Biochemist: What surface does the binder cover on this target, a response regulator from Rhodocyclales, or possibly one domain of it?

Structural biologist: It covers a partly hydrophobic helix face and the polar, charged patch beside it, using its own helices 1 and 2. All structures and binding outcomes here are computer predictions, not measurements.

Biochemist: The target sequence is: MPSPATILLVDDSRASRMLCASVMRSQRPDLNLLEAGNGEAALEILSTARPDLAVLDMNMPGISGLELAEKIRVSHPDITLALLTANVQEAIQRRAAGLGVRFFRKPIGEAVISDILQLLD

The starting design, an 83-residue minibinder, is: LSFMGKIRTLQSIFVAAKAELDGHEATLAKGGVSNDEEAYHKEKTTRMRNRLRYLLAKTDELMGQKVTPELIDLKAAILKALA

Backbone model:
């Protein structure tokens, strides 16, 4: 059997990561999920693992999800990136598009997660 | 995931979300944070309340399939947290 897809979830909220994981597994039961509570932890994980998809929350203490995406693009240009945000300012959308990062609007629900998981296809 | 597994998952998410909501609200009530920190905590408070509303909807969805004491208790706890 092919190896299950690996997704890195980066969000400073444990509740949000648990909810996202629950919805993802309900749609694809055999996903491998890696979790990070901040950008530094995410970069540490990326030094030893290579997920197929990283899902980044925009609003985190320390570096933002967009700043993290910029760093990941430099060091791991082939990882598929999804950025979750409640904020839809045009400047942020343009920066995300310039990095080749797919932008998804909160709140997280089944439809948004389905769209994110389609990035693995 | 079994029906009871779905309930346990919702319960676990609720516990985490309630704890995070309480923490952000306590920080805001205490004060003494920068404008950027205040904005961060306010946004997270809004997010956690939206999370609780999502859990309420999912709890109601499961109750539509089967009413259990666990779901009744969970719904009451979510409504209390949102009050």
């Amino acid at each position: 059997m092919p190896s299950p897809a690996t997704i890195l979830l980066v969000d400073d909220s444990r509740a949000s990561r648990m909810l996202c994981a629950s919805v993802m597994r309900s749609q694809r039961p055999d996903l491998n999920l890696l979790e990070a509570g901040n950008g530094e932890a995410a970069l540490e994980i990326l030094s030893t693992a290579r997920p197929d998809l990283a899902v980044l929350d925009m609003n985190m203490p320390g570096i933002s999800g967009l700043e993290l995406a910029e760093k990941i693009r430099v060091s791991h240009p082939d990882i598929t990136l999804a950025l979750l945000t409640a904020n839809v300012q045009e400047a942020i959308q343009r920066r995300a598009a310039g990095l080749g990062v797919r932008f998804f609007r909160k709140p997280i629900g089944e439809a948004v997660i389905s769209d994110i998981l389609q990035l693995l296809d | 995931l079994s029906f009871m597994g779905k309930i346990r998952t919702l319960q676990s998410i609720f516990v985490a979300a309630k704890a995070e909501l309480d923490g952000h609200e306590a920080t805001l009530a205490k004060g003494g944070v920068s404008n950027d920190e205040e904005a961060y905590h306010k946004e997270k408070t809004t997010r956690m309340r939206n999370r609780l509303r999502y859990l309420l909807a999912k709890t109601d969805e499961l109750m539509g399939q089967k009413v259990t004491p666990e779901l009744i208790d969970l719904k009451a706890a979510i409504l209390k947290a949102l009050a």

The first candidate carries T45→I. What does that threonine touch?

Structural biologist: Binder T45, in helix 2, has no lasting contact with the target. The mutation leaves the modelled interaction about the same. Isoleucine makes no steady contact either, which probably explains why. The starting sequence remains the working design.

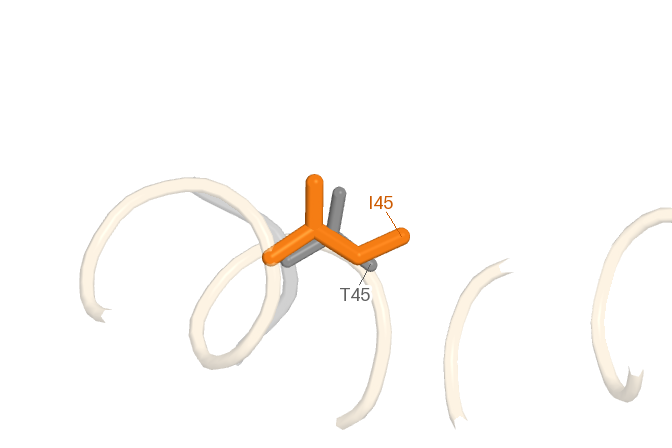
T45→I, with no target residue near enough to draw; close-ups show the old side chain in gray, the new in orange and target residues in blue. Only one of the repeated predictions is pictured each time, with dashes for its possible hydrogen bonds; only those that persist from model to model count as bonds in the text.

Biochemist: What about E20→P, E43→T and Y54→F together?

Structural biologist: E20, in helix 1, hydrogen-bonds to target S13 and the backbone of R14 and A15. In helix 2, E43 hydrogen-bonds to target N59, and Y54 rests against L19. The trio is predicted to destabilize the complex greatly, and the binder's placement becomes uncertain. Proline could disrupt both the helix and the glutamate's bonds, but the mutations' effects cannot be separated.

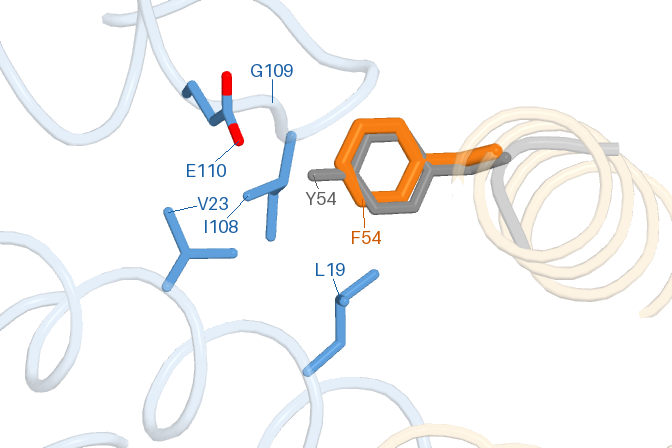
Y54→F, overlaid on the earlier design's pose, with target L19, V23 and E110.

Biochemist: And A16→D?

Structural biologist: Binder A16, in helix 1, sits against target A15. The modelled interaction gets much weaker, with no reliable pose. A carboxylate probably pays heavily for shedding water in this snug, largely nonpolar spot.

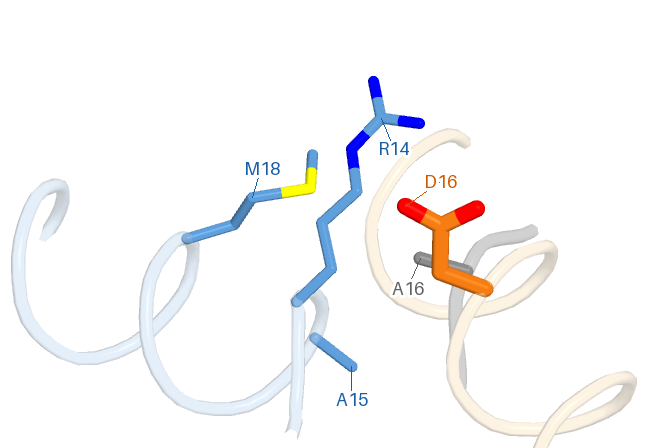
A16→D with target R14, A15 and M18.

Biochemist: How does Y40→H fare?

Structural biologist: Y40, in helix 2, hydrogen-bonds to target D12 and leans on P61. Histidine is predicted to destabilize the complex, leaving its arrangement in doubt. The shorter side chain may be unable to reach the aspartate while covering the proline.

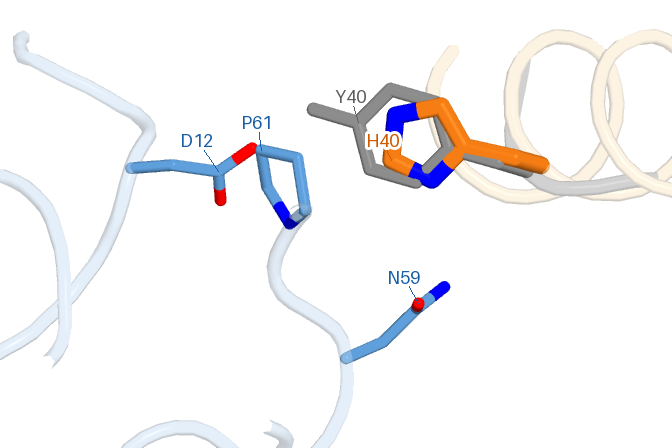
Y40→H, overlaid on the earlier pose, with target D12, N59 and P61.

Biochemist: What happens with A17→Y?

Structural biologist: A17, in helix 1, only grazes target A15. With tyrosine, the modelled interaction gets far weaker and no dependable placement emerges. Perhaps a large ring has no room between the helices.

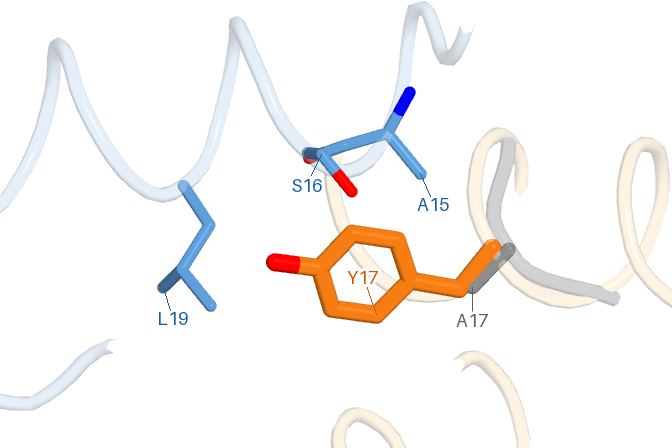
A17→Y, overlaid on the earlier pose, with target A15, S16 and L19.

Biochemist: And E43→Q?

Structural biologist: That alters the binder's hydrogen-bond partner for target N59. It is predicted to destabilize the complex, and the pose is uncertain. Glutamine keeps the length but loses the charge, so the carboxylate may matter here.

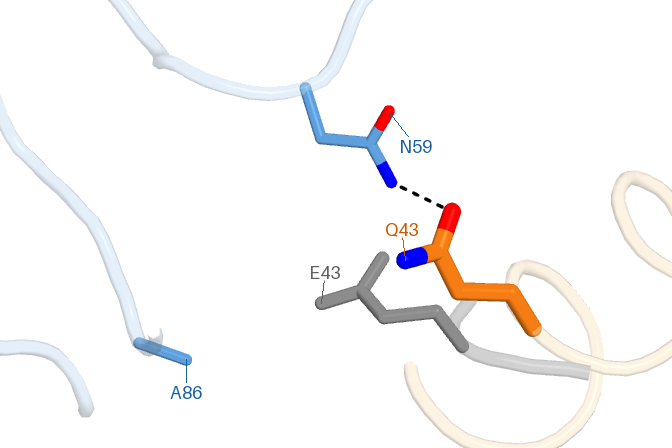
E43→Q with target N59 and A86.

Biochemist: What does T9→R do?

Structural biologist: T9, in helix 1, just brushes target S22. Arginine makes the modelled interaction much weaker, without a trustworthy pose. Its bulk or charge may be unwelcome, but so faint an original contact explains little.

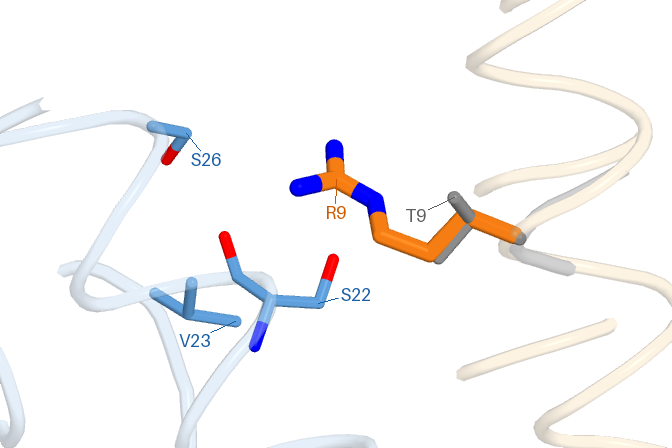
T9→R, overlaid on the earlier pose, with target S22, V23 and S26.

Biochemist: How about E20→R?

Structural biologist: This replaces the glutamate bonded to target S13 and the backbone of R14 and A15. Severe destabilization is predicted, and the binder has no settled position. Backbone NH groups at the start of a helix favor a negative hydrogen-bond acceptor, so a positive donor is probably a poor match.

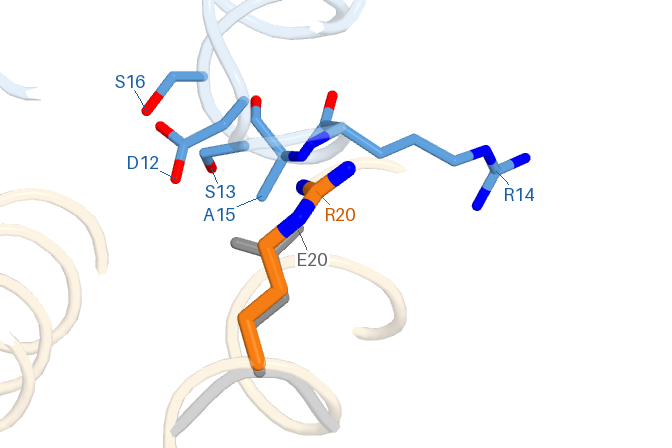
E20→R, overlaid on the earlier pose, with target S13, R14, A15 and neighbors.

Biochemist: And A16→S, A17→I and E20→A combined?

Structural biologist: All three original residues meet the target around A15. The modelled interaction gets far weaker, again with an unreliable pose. Alanine cannot supply the hydrogen bonds of E20, a plausible cause, though the added polarity at 16 or bulk at 17 could contribute.

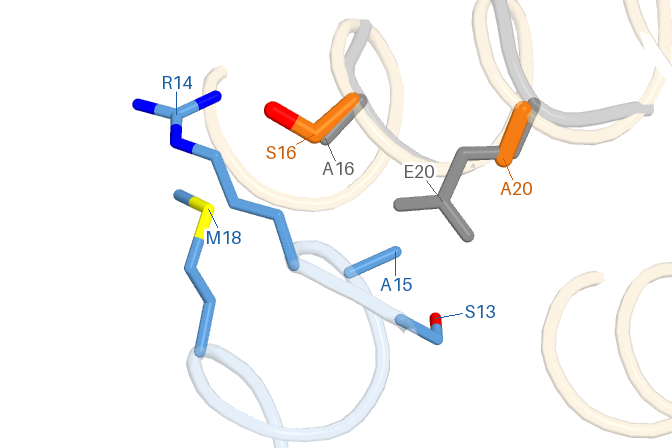
E20→A and A16→S, overlaid on the earlier pose, with target S13, R14, A15 and M18.

Biochemist: What about E43→N?

Structural biologist: The hydrogen bond to target N59 is again at stake. This candidate is predicted to destabilize the complex. Asparagine hardly reaches N59, and like glutamine it is neutral, so both charge and length may count.

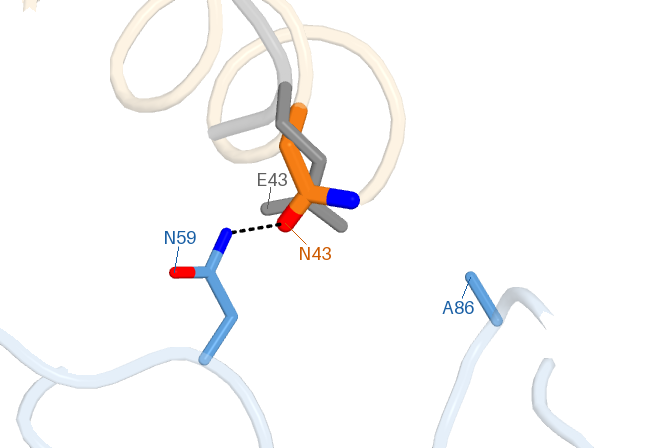
E43→N with target N59 and A86.

Biochemist: And Y40→T?

Structural biologist: That exchanges the tyrosine spanning target D12 and P61. The modelled interaction gets much weaker, and the placement is doubtful. Threonine has a hydroxyl but neither ring nor reach, which may be why it fares worse than histidine. The working design is still the starting sequence.

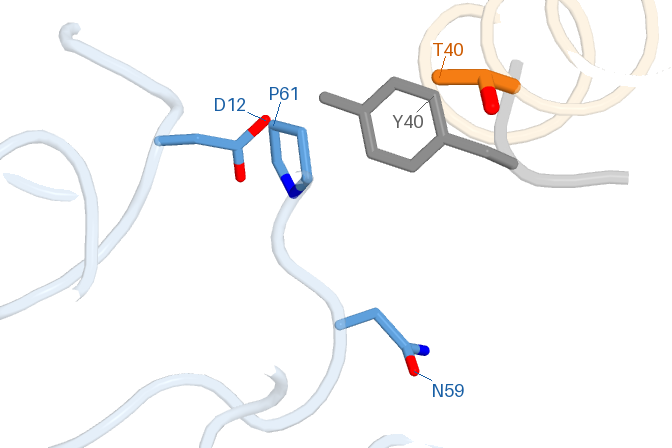
Y40→T with target D12, N59 and P61.

Biochemist: How does R51→M come out?

Structural biologist: R51, in helix 2, hydrogen-bonds to target S16 and lies against L19. The mutation is predicted to stabilize the complex greatly, and this becomes the working design. Methionine nestles against target A15, S16 and L19, suggesting that this patch prefers a nonpolar side chain to a partly buried charge. Elsewhere, binder E43 gains a salt bridge to K106, R47 a hydrogen bond to S16, and Y54 one to E110.

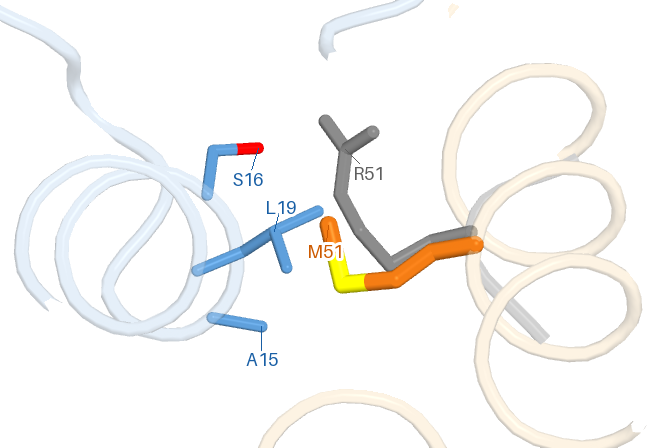
R51→M with target A15, S16 and L19.

Biochemist: On that background, what about E43→Q, Y54→W and K58→E?

Structural biologist: E43 now engages target N59 and K106, Y54 contacts L19 and E110, and K58, also in helix 2, forms a salt bridge with E110. The modelled interaction gets weaker, so the working design stands. Q43 keeps the bond to N59, W54 touches L19 and V23, and E58 has no steady partner. Losing both salt bridges and the tyrosine's hydrogen bond could explain it, though no single mutation can be blamed.

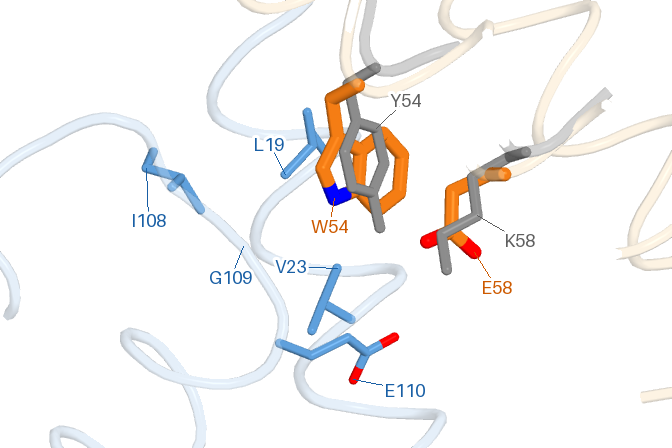
Y54→W and K58→E with target L19, V23, E110 and neighbors.

Biochemist: And A16→V, M51→I and Y54→F?

Structural biologist: A16 touches target A15, M51 covers A15, S16 and L19, and Y54 meets L19 and hydrogen-bonds to E110. Together the mutations are predicted to stabilize the complex, and all three enter the working design. V16 reaches target R14 and M18 as well as A15, and I51 keeps the methionine's partners. F54 gives up the hydrogen bond but adds V23, while binder N50 settles against P107. Fuller nonpolar packing is the likely reason, with the credit undivided. Y54→F also appeared in the candidate with P20, so it evidently need not be harmful in itself.

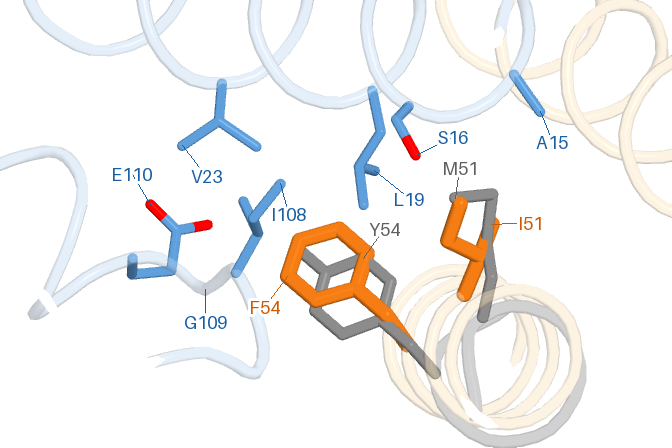
Y54→F and M51→I with target A15, S16, L19, V23, E110 and neighbors.

Biochemist: What does M48→Y do?

Structural biologist: M48, in helix 2, rests on target A15. Tyrosine makes the modelled interaction weaker, and methionine stays. Y48 keeps that contact and hydrogen-bonds to target S13, but binder E20 loses its packing against S13. The ring may gain its bond by crowding the glutamate.

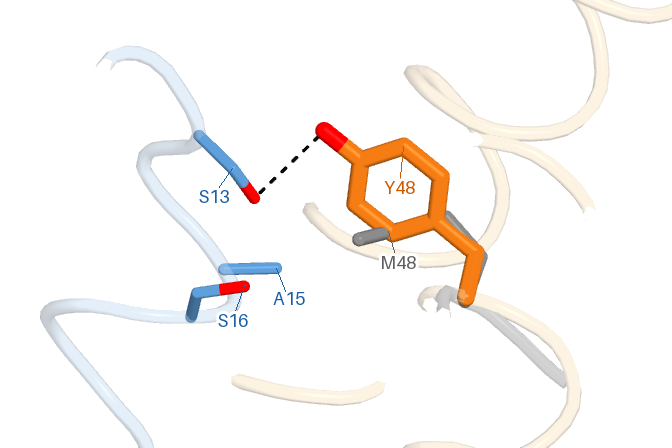
M48→Y with target S13, A15 and S16.

Biochemist: And R47→D?

Structural biologist: R47, in helix 2, forms salt bridges with target D11 and D57 and a hydrogen bond with S16, while lying near the positive K106. The charge reversal is predicted to stabilize the complex and joins the working design. D47 forms a salt bridge with K106. Binder E43 loses its own bridge to that lysine and gains contact with A86, while binder K44 now sits near K106. Turning repulsion into attraction seems to outweigh the losses, perhaps because K44 still serves the target's aspartates.

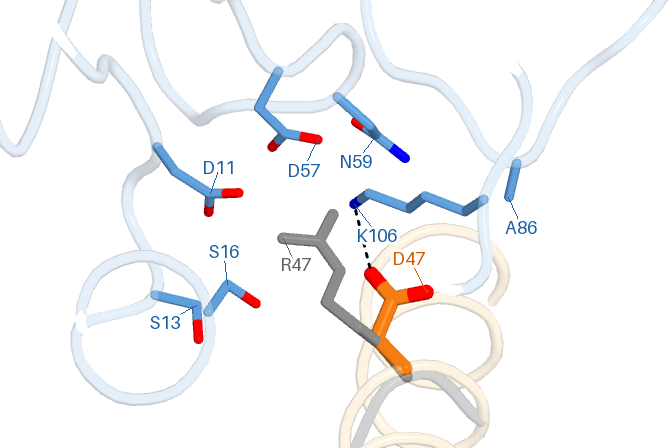
R47→D with target D11, S16, D57, K106 and neighbors.

Biochemist: Which design comes out best overall?

Structural biologist: The one with A16→V, R47→D, R51→I and Y54→F relative to the start. Its modelled interaction is far stronger than the original's, and its interface is predicted with confidence.

Its sequence is: LSFMGKIRTLQSIFVVAKAELDGHEATLAKGGVSNDEEAYHKEKTTDMRNILRFLLAKTDELMGQKVTPELIDLKAAILKALA

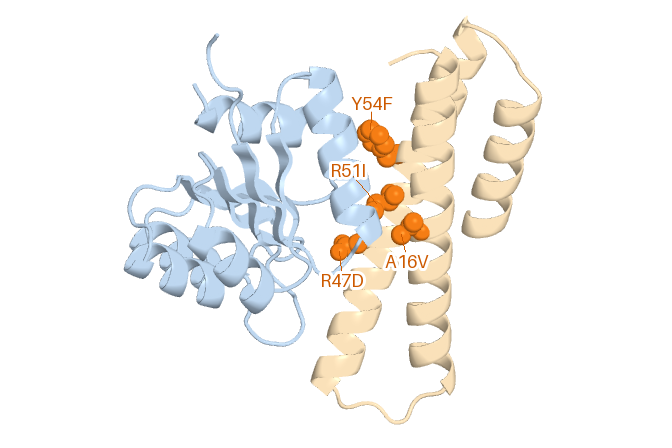
The final complex, with the target pale blue, the binder pale orange and side chains that differ from the start as orange spheres.

Biochemist: So what does this target want from a binder?

Structural biologist: The predictions favor nonpolar side chains along the target helix bearing A15, M18, L19 and V23. Binder I13, V16, M48, I51 and F54 supply them, with the clearest evidence at 51, where methionine alone improves on arginine.

They also favor precisely placed polar groups: glutamate at binder 20 for target S13 and the nearby backbone, tyrosine at 40 for D12 and P61, and glutamate at 43 for N59. An aspartate at 47 suits target K106. Binder K44 pairs with D11, D12 and D57, and K58 with E110, though neither lysine is varied alone.

The predictions argue against charge at binder 16, arginine at 9, 20 or 51, tyrosine at 17 or 48, smaller residues at 40, and neutral amides at 43.